# A nanobody against nitrogen regulatory protein P-II

The surface of nitrogen regulatory protein P-II covered by this nanobody combined a short helical stretch with neighbouring strands and loops, mixing hydrophobic side chains with charges of both signs. Nothing was measured in a laboratory: every structure, and every verdict on a mutation, was a computed prediction.

Target sequence: MKKIEAIIKPFKLDEVKEALQEVGLQGITVTEAKGFGRQKGHTELYRGAEYVVDFLPKVKVEVVLADENAEAVIEAIRNAAQTGRIGDGKIFVSNVEEVIRIRTGETGLDAI

Starting nanobody: EVQLVESGGGLVQAGGSLRLSCVASGITIEDDIMAWYRQPPGNERDWVATIYKEKTEYADSVKGRFTVSRDNAKNTLYLQMNSLEPEDTATYYCWDEDKNIWGQGTLVTVSS

Predicted complex (target, then binder):
């Protein structure tokens, strides 16, 4: 089983949701986030003062799925979230050892 | 000097309308990802609307009530706000995401 975590631009969330629906994905979790990275700019001196770019708004989309579905879902997210500009974000893919449905105690693929 | 300046905020009755403006100086916004954010009193800054090329996207809470647009000849971003609710009370900020420049904000107060 794979967990996919995508950090994306907030305005791309609807397009990502639509793309995931088209590949048959039904359940996702969305979290508001703040990012600090390549888009942060750099410290500059201007008339002896410096300025720094703060954290930027981002959204995290999470899904857990069977291994064989991961590639199609990764591609759908990447294509939908992409603008070609700095700050498009990243997709993290990790292995999930166990999934447990809280209501029933079902495990593994039956719990997704 | 590079800056974004919001205007058009004020006190309005529930069900009313306002139009916010964001005038850019020292930069051209025509091809940029431009957004409106709002910060309700005592809360974090929330995404409202984004315009990128000819595409617009909206937060669910404002869909059908708010419209983002830009006038490239005036180098100005707009937010038309209709059917205002008390929950729309916030300081509204203009953001040039590509250049990471924020305006100073304009206060909108919606009375019940």
């Amino acid at each position: 089983m794979k967990k996919i975590e995508a950090i994306i631009k907030p305005f791309k969330l609807d397009e990502v949701k639509e793309a995931l629906q088209e590949v048959g994905l039904q359940g996702i979790t969305v979290t508001e986030a703040k990012g600090f990275g390549r888009q942060k700019g750099h410290t500059e001196l201007y008339r002896g003062a410096e300025y720094v770019v703060d954290f930027l708004p981002k959204v995290k989309v999470e899904v857990v799925l069977a291994d064989e579905n991961a590639e199609a879902v990764i591609e759908a997210i990447r294509n939908a979230a992409q603008t070609g500009r700095i700050g498009d974000g990243k997709i993290f893919v990790s292995n999930v050892e166990e999934v447990i449905r809280i209501r029933t105690g079902e495990t593994g693929l039956d719990a997704i | 000097e590079v800056q974004l300046v919001e205007s058009g905020g004020g006190l309005v009755q529930a069900g009313g309308s306002l139009r916010l403006s964001c005038v850019a100086s020292g930069i051209t916004i025509e091809d940029d990802i431009m957004a409106w954010y709002r910060q309700p009193p005592g809360n974090e800054r929330d995404w409202v609307a984004t315009i990128y090329k000819e595409k617009t996207e909206y937060a669910d809470s404002v869909k059908g009530r708010f419209t983002v647009s830009r006038d490239n000849a005036k180098n100005t971003l707009y937010l038309q706000m209709n059917s205002l609710e008390p929950e729309d009370t916030a300081t509204y900020y203009c953001w040039d995401e590509d250049k990471n420049i924020w305006g100073q904000g304009t206060l909108v107060t919606v009375s019940s």

Residues are numbered sequentially along each chain, without an antibody numbering scheme. At the start, the binder's I33, W47, T50, Y52 and E57 surrounded the target's F11, while its W95 lay against target L56 and P57. Each candidate was built on and compared with the best design so far, called the reference. All mutations were in the binder.

## Around the target's R85 and F11

D31S, in CDR1, was predicted to destabilize the complex. D31 had made a backbone hydrogen bond with target R85, and the mutant could not be placed with confidence. Serine keeps a backbone too, so the aspartate may have helped through its charge near the arginine or by shaping the loop.

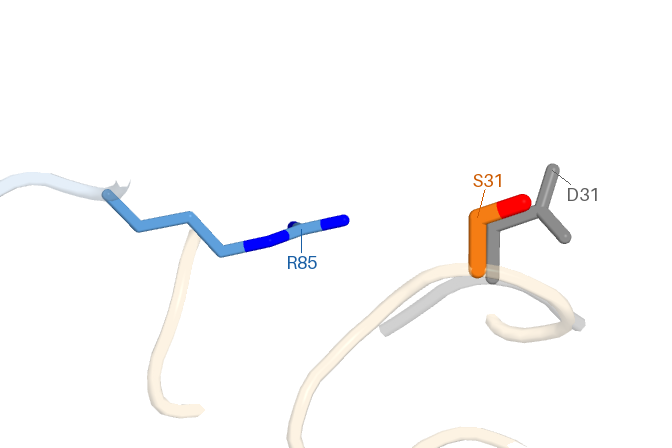
D31S beside target R85, with the old side chain in gray, the new one in orange and target residues in blue. Only one of the repeated predictions is pictured each time, with dashes for its possible hydrogen bonds; the description keeps to bonds found in a majority of the models.

D32N/T50Y/K55F/D98S was also expected to destabilize the complex, and gave no reliable pose. It removed the partners in two salt bridges, binder K55 with target E15 and binder D98 with target R85, while putting a bulky ring beside target F11. Any of these could have mattered.

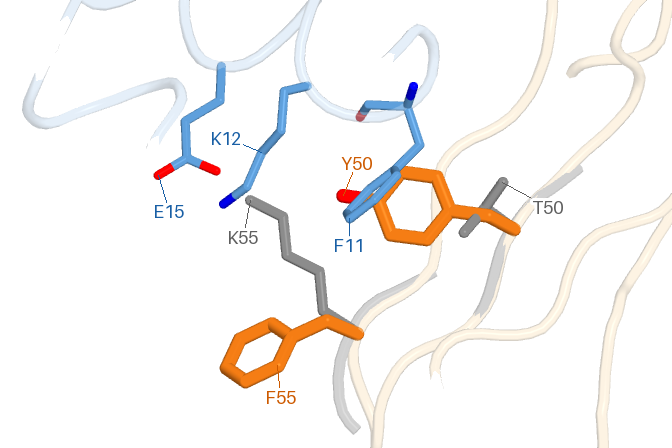
T50Y and K55F overlaid on the reference pose, near target F11, K12 and E15.

For T50D/K55G/E57M/D98P, the prediction was again a less stable complex. Its binding mode was uncertain, but the same salt bridges were forfeited, and aspartate brought a charge to where threonine had touched the target's nonpolar F11 ring.

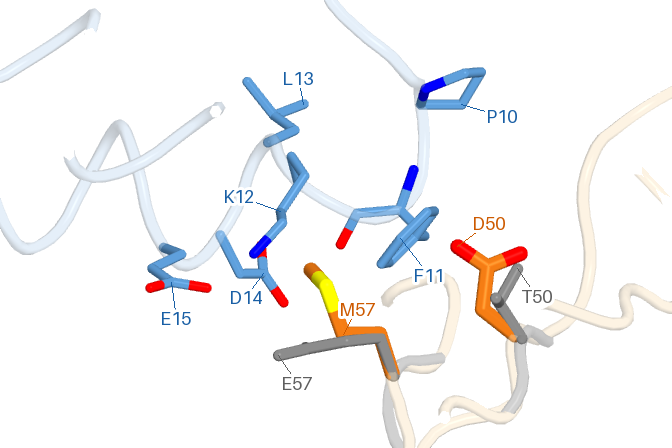
E57M and T50D overlaid on the reference pose, near target F11, D14 and E15.

## CDR3 and the edges of the F11 pocket

E97D was predicted to stabilize the complex and became the reference. Both acids formed a salt bridge with target K9, and binder Y52 actually lost its contact with target F11, so the contacts did not explain the gain. Perhaps the shorter, less flexible side chain held the bridge at lower cost.

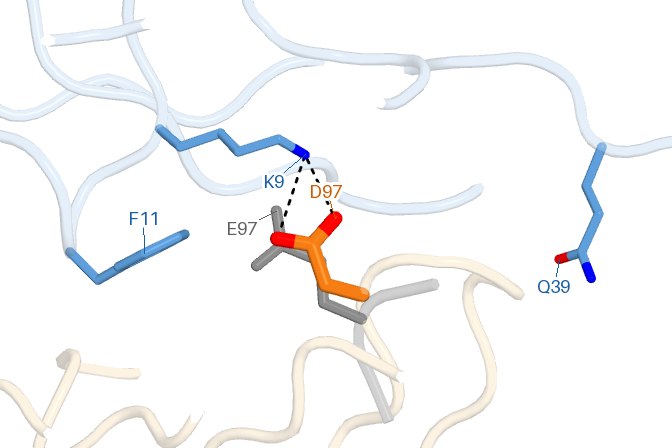
E97D with target K9, F11 and Q39.

E57Y/N100E brought a large predicted stabilization and was carried forward. In CDR2, E57 had touched target F11 while sitting near the target's acidic D14 and E15. Tyrosine kept the packing without that charge, plausibly relieving repulsion. In CDR3, N100 had touched target Q39 and L56, and glutamate retained only L56. The pose also shifted, and neither mutation could be credited alone.

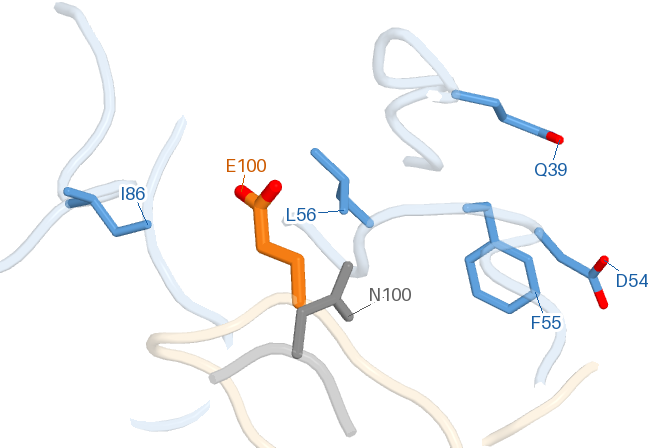
N100E among target Q39, F55, L56 and I86.

## The CDR1 and CDR2 face

D32Y/T50V/Y52H/D98L destabilized the modelled complex. In the new reference, binder D32 and D98 both paired with target R85, and binder Y52 hydrogen-bonded to the backbone of target T83. The replacements lost these polar bonds, though V50 still touched target F11. The pose moved, gaining contacts with target K12 and E15 but breaking the bridge from binder D97 to target K9, apparently a poor trade.

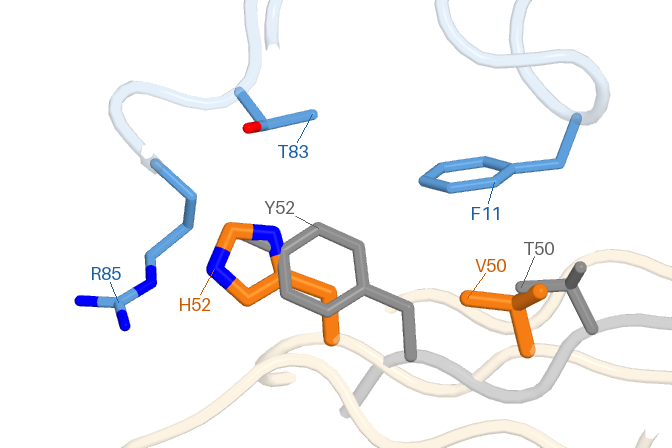
Y52H and T50V near target F11, T83 and R85.

K53D left predicted stability essentially unchanged and was not adopted. The lysine had made no lasting contact, whereas the aspartate formed a salt bridge with target R85. Another acid may have added little to an arginine that already had partners.

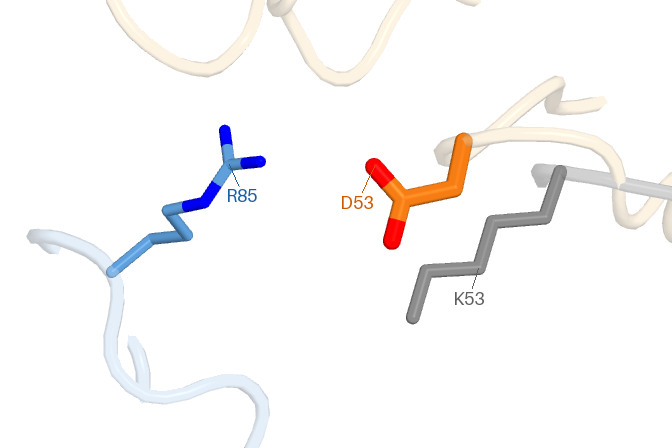
K53D beside target R85.

With D32W/T50W/Y52Q/W95L, the complex was predicted to be far less stable, and no dependable pose emerged. The mutations removed an acidic partner of target R85 and the aromatic rings lying against target T83, L56 and P57. Tryptophan may also have been too large for threonine's place beside target F11.

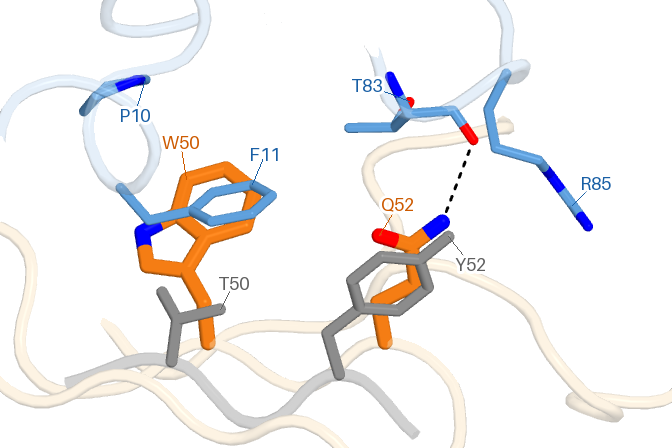
Y52Q and T50W overlaid on the reference pose, near target P10, F11, T83 and R85.

I33L/T50V/Y52L/E100V was computed to destabilize the complex. Binder L33 kept target F11 and reached K9 but left T83 and R85, while binder L52 lacked tyrosine's hydrogen bond to T83. V50 stayed on target F11, and V100 added target Q39 and V53. As the pose shifted, binder W95 and W102 both left target P57, which the new contacts seemingly did not offset.

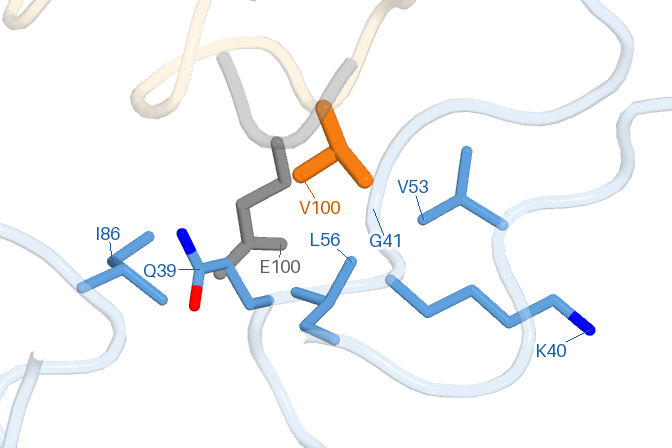
E100V near target Q39, V53 and L56.

D31T/I33V/Y57N/D97E produced a large predicted destabilization, with no trustworthy pose. It shrank two binder side chains against target F11, probably loosening that pocket. It also replaced D31 and restored the longer acid opposite target K9, both positions that had been sensitive on their own.

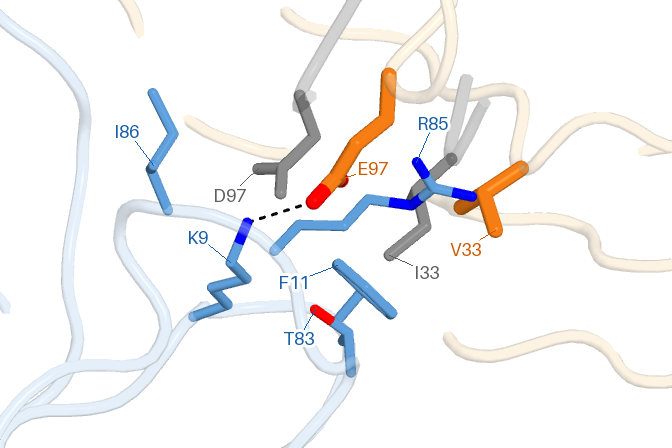
I33V and D97E overlaid on the reference pose, near target K9, F11, T83 and R85.

I33L/Y52I/Y57F/D98N was likewise predicted to destabilize the complex severely, leaving its placement unresolved. Although mostly conservative, the changes reshaped the packing around target F11 and T83 and neutralized a partner of target R85. Asparagine resembles aspartate in size but cannot form a salt bridge.

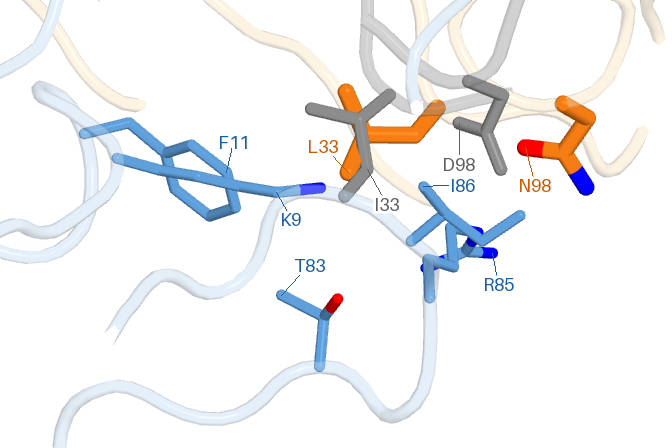
I33L and D98N overlaid on the reference pose, near target K9, F11, T83 and R85.

T28I/Y52W/K53D/E54D stabilized the complex in the prediction and became the reference. Tryptophan at 52 gave up tyrosine's hydrogen bond to target T83 and its contact with R85, but spanned both target T83 and F11. Binder positions 28, 53 and 54 made no persistent contact before or after. The broader ring was therefore a plausible cause, though it was never tested alone.

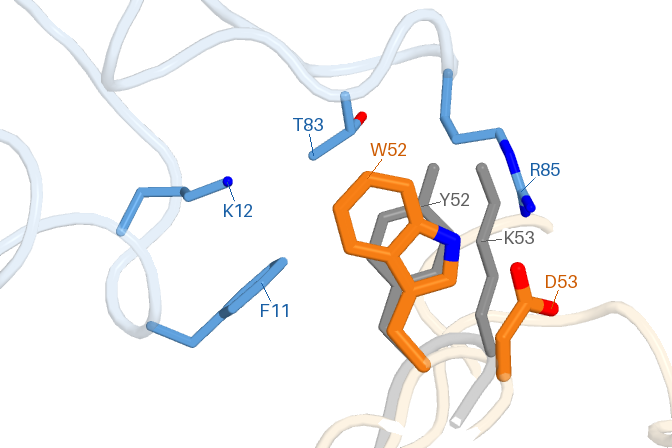
Y52W and K53D near target F11, K12, T83 and R85.

T50F/W52Q/Y57F/W95Y was expected to destabilize the complex greatly. Binder F50 and F57 still touched target F11, but Q52 lost it and only grazed target T83 and R85. Binder Y95 kept target L56 without P57, and binder W102 lost its hydrogen bond to the backbone of target F55. New contacts from binder E100 to target R38 and Q39 apparently could not replace the tryptophans' packing.

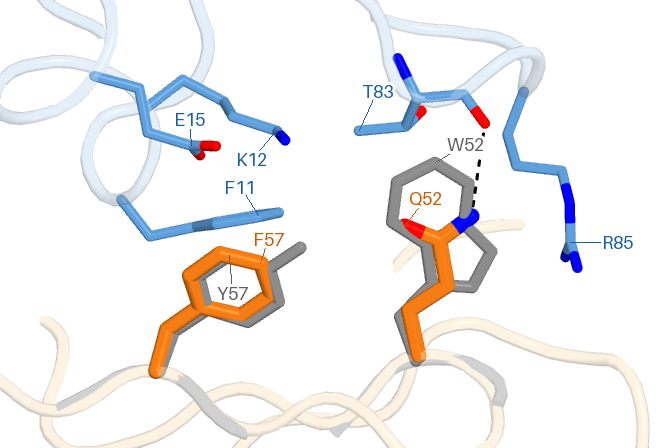
W52Q and Y57F near target F11, T83 and R85, with the reference laid onto the new pose.

The prediction for D32L/T50N was a destabilized complex. Locally little changed: binder position 32 only brushed target R85 before and after, and position 50 stayed against target F11. Farther away, binder W95 left target P57 and binder W102 lost its bond to target F55, suggesting a disturbance that spread across the interface.

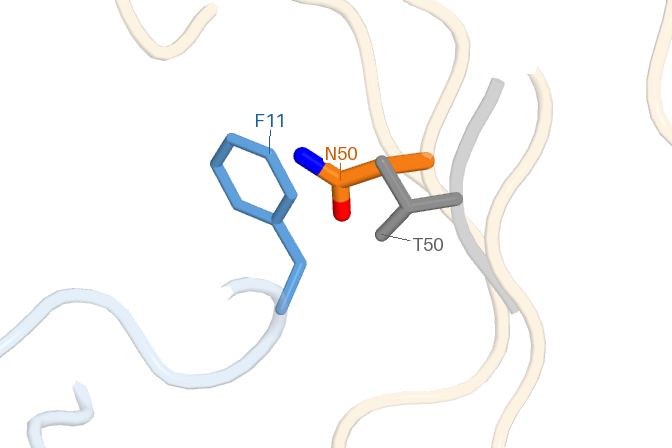
T50N beside target F11.

## The target's K9 and the L56 patch

Y57R/D97L/D98Y/E100P was predicted to destabilize the complex strongly and had no well-defined pose. It removed the CDR3 acids paired with target K9 and R85 and swapped a ring on target F11 for a positive charge. Proline might also have distorted the loop where binder E100 had rested on target L56 and I86.

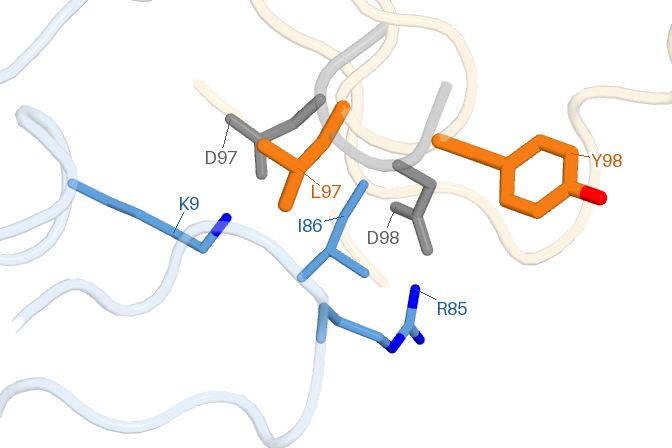
D97L and D98Y overlaid on the reference pose, near target K9, R85 and I86.

A steep fall in predicted stability followed I33E/T50M/W52Y/D97F. With no credible pose, the cause could only be inferred. Glutamate put a charge into the hydrophobic pocket around target F11, two neighbours changed size, and phenylalanine could not pair with the charge of target K9.

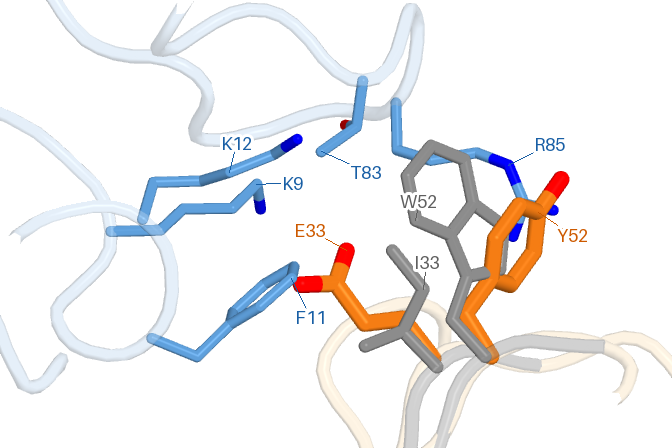
I33E and W52Y overlaid on the reference pose, near target K9, F11, T83 and R85.

E100V alone was predicted to destabilize the complex. Glutamate had lain against target L56 and I86, whereas valine touched target Q39 and K40 instead. Binder W95 again left target P57, and binder W102 lost its bond to target F55. Glutamate's longer, unbranched side chain may have seated CDR3 better, even without a salt bridge.

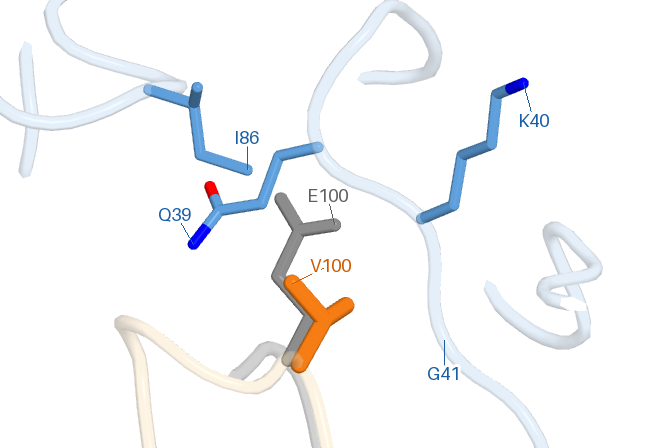
E100V near target Q39, K40 and I86, with the reference laid onto the new pose.

## What the target wants from a binder

The best design carried T28I/Y52W/K53D/E54D/E57Y/E97D/N100E. Its complex was predicted to be far more stable than the starting one, with a confidently modelled interface.

Final nanobody: EVQLVESGGGLVQAGGSLRLSCVASGIIIEDDIMAWYRQPPGNERDWVATIWDDKTYYADSVKGRFTVSRDNAKNTLYLQMNSLEPEDTATYYCWDDDKEIWGQGTLVTVSS

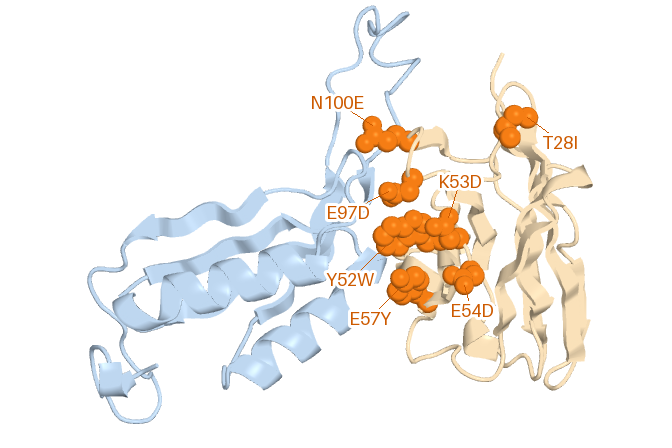
The final complex, with the target in pale blue, the binder in pale orange and side chains that differ from the start as orange spheres.

The predictions favored enclosing the target's F11 with the binder's I33, W47, a compact T50 and aromatic rings at 52 and 57, here tryptophan and tyrosine. A second patch, target F55, L56 and P57, was covered by binder W95 and W102, with E100 alongside. Around these patches, the predictions favored aspartate at binder 97 for target K9, and at 31 and 98 for target R85. Framework salt bridges, binder E44 to target K34 and binder K63 to target D14, were present but untested.

The predictions argued against serine at binder 31 and valine at 100. Less directly, since these changes came in groups, they argued against charges in the F11 pocket, replacing T50, shrinking the tryptophans and neutralizing the CDR3 aspartates. New contacts did not guarantee a more stable modelled complex, particularly when the binder loosened its hold on target F55 and P57.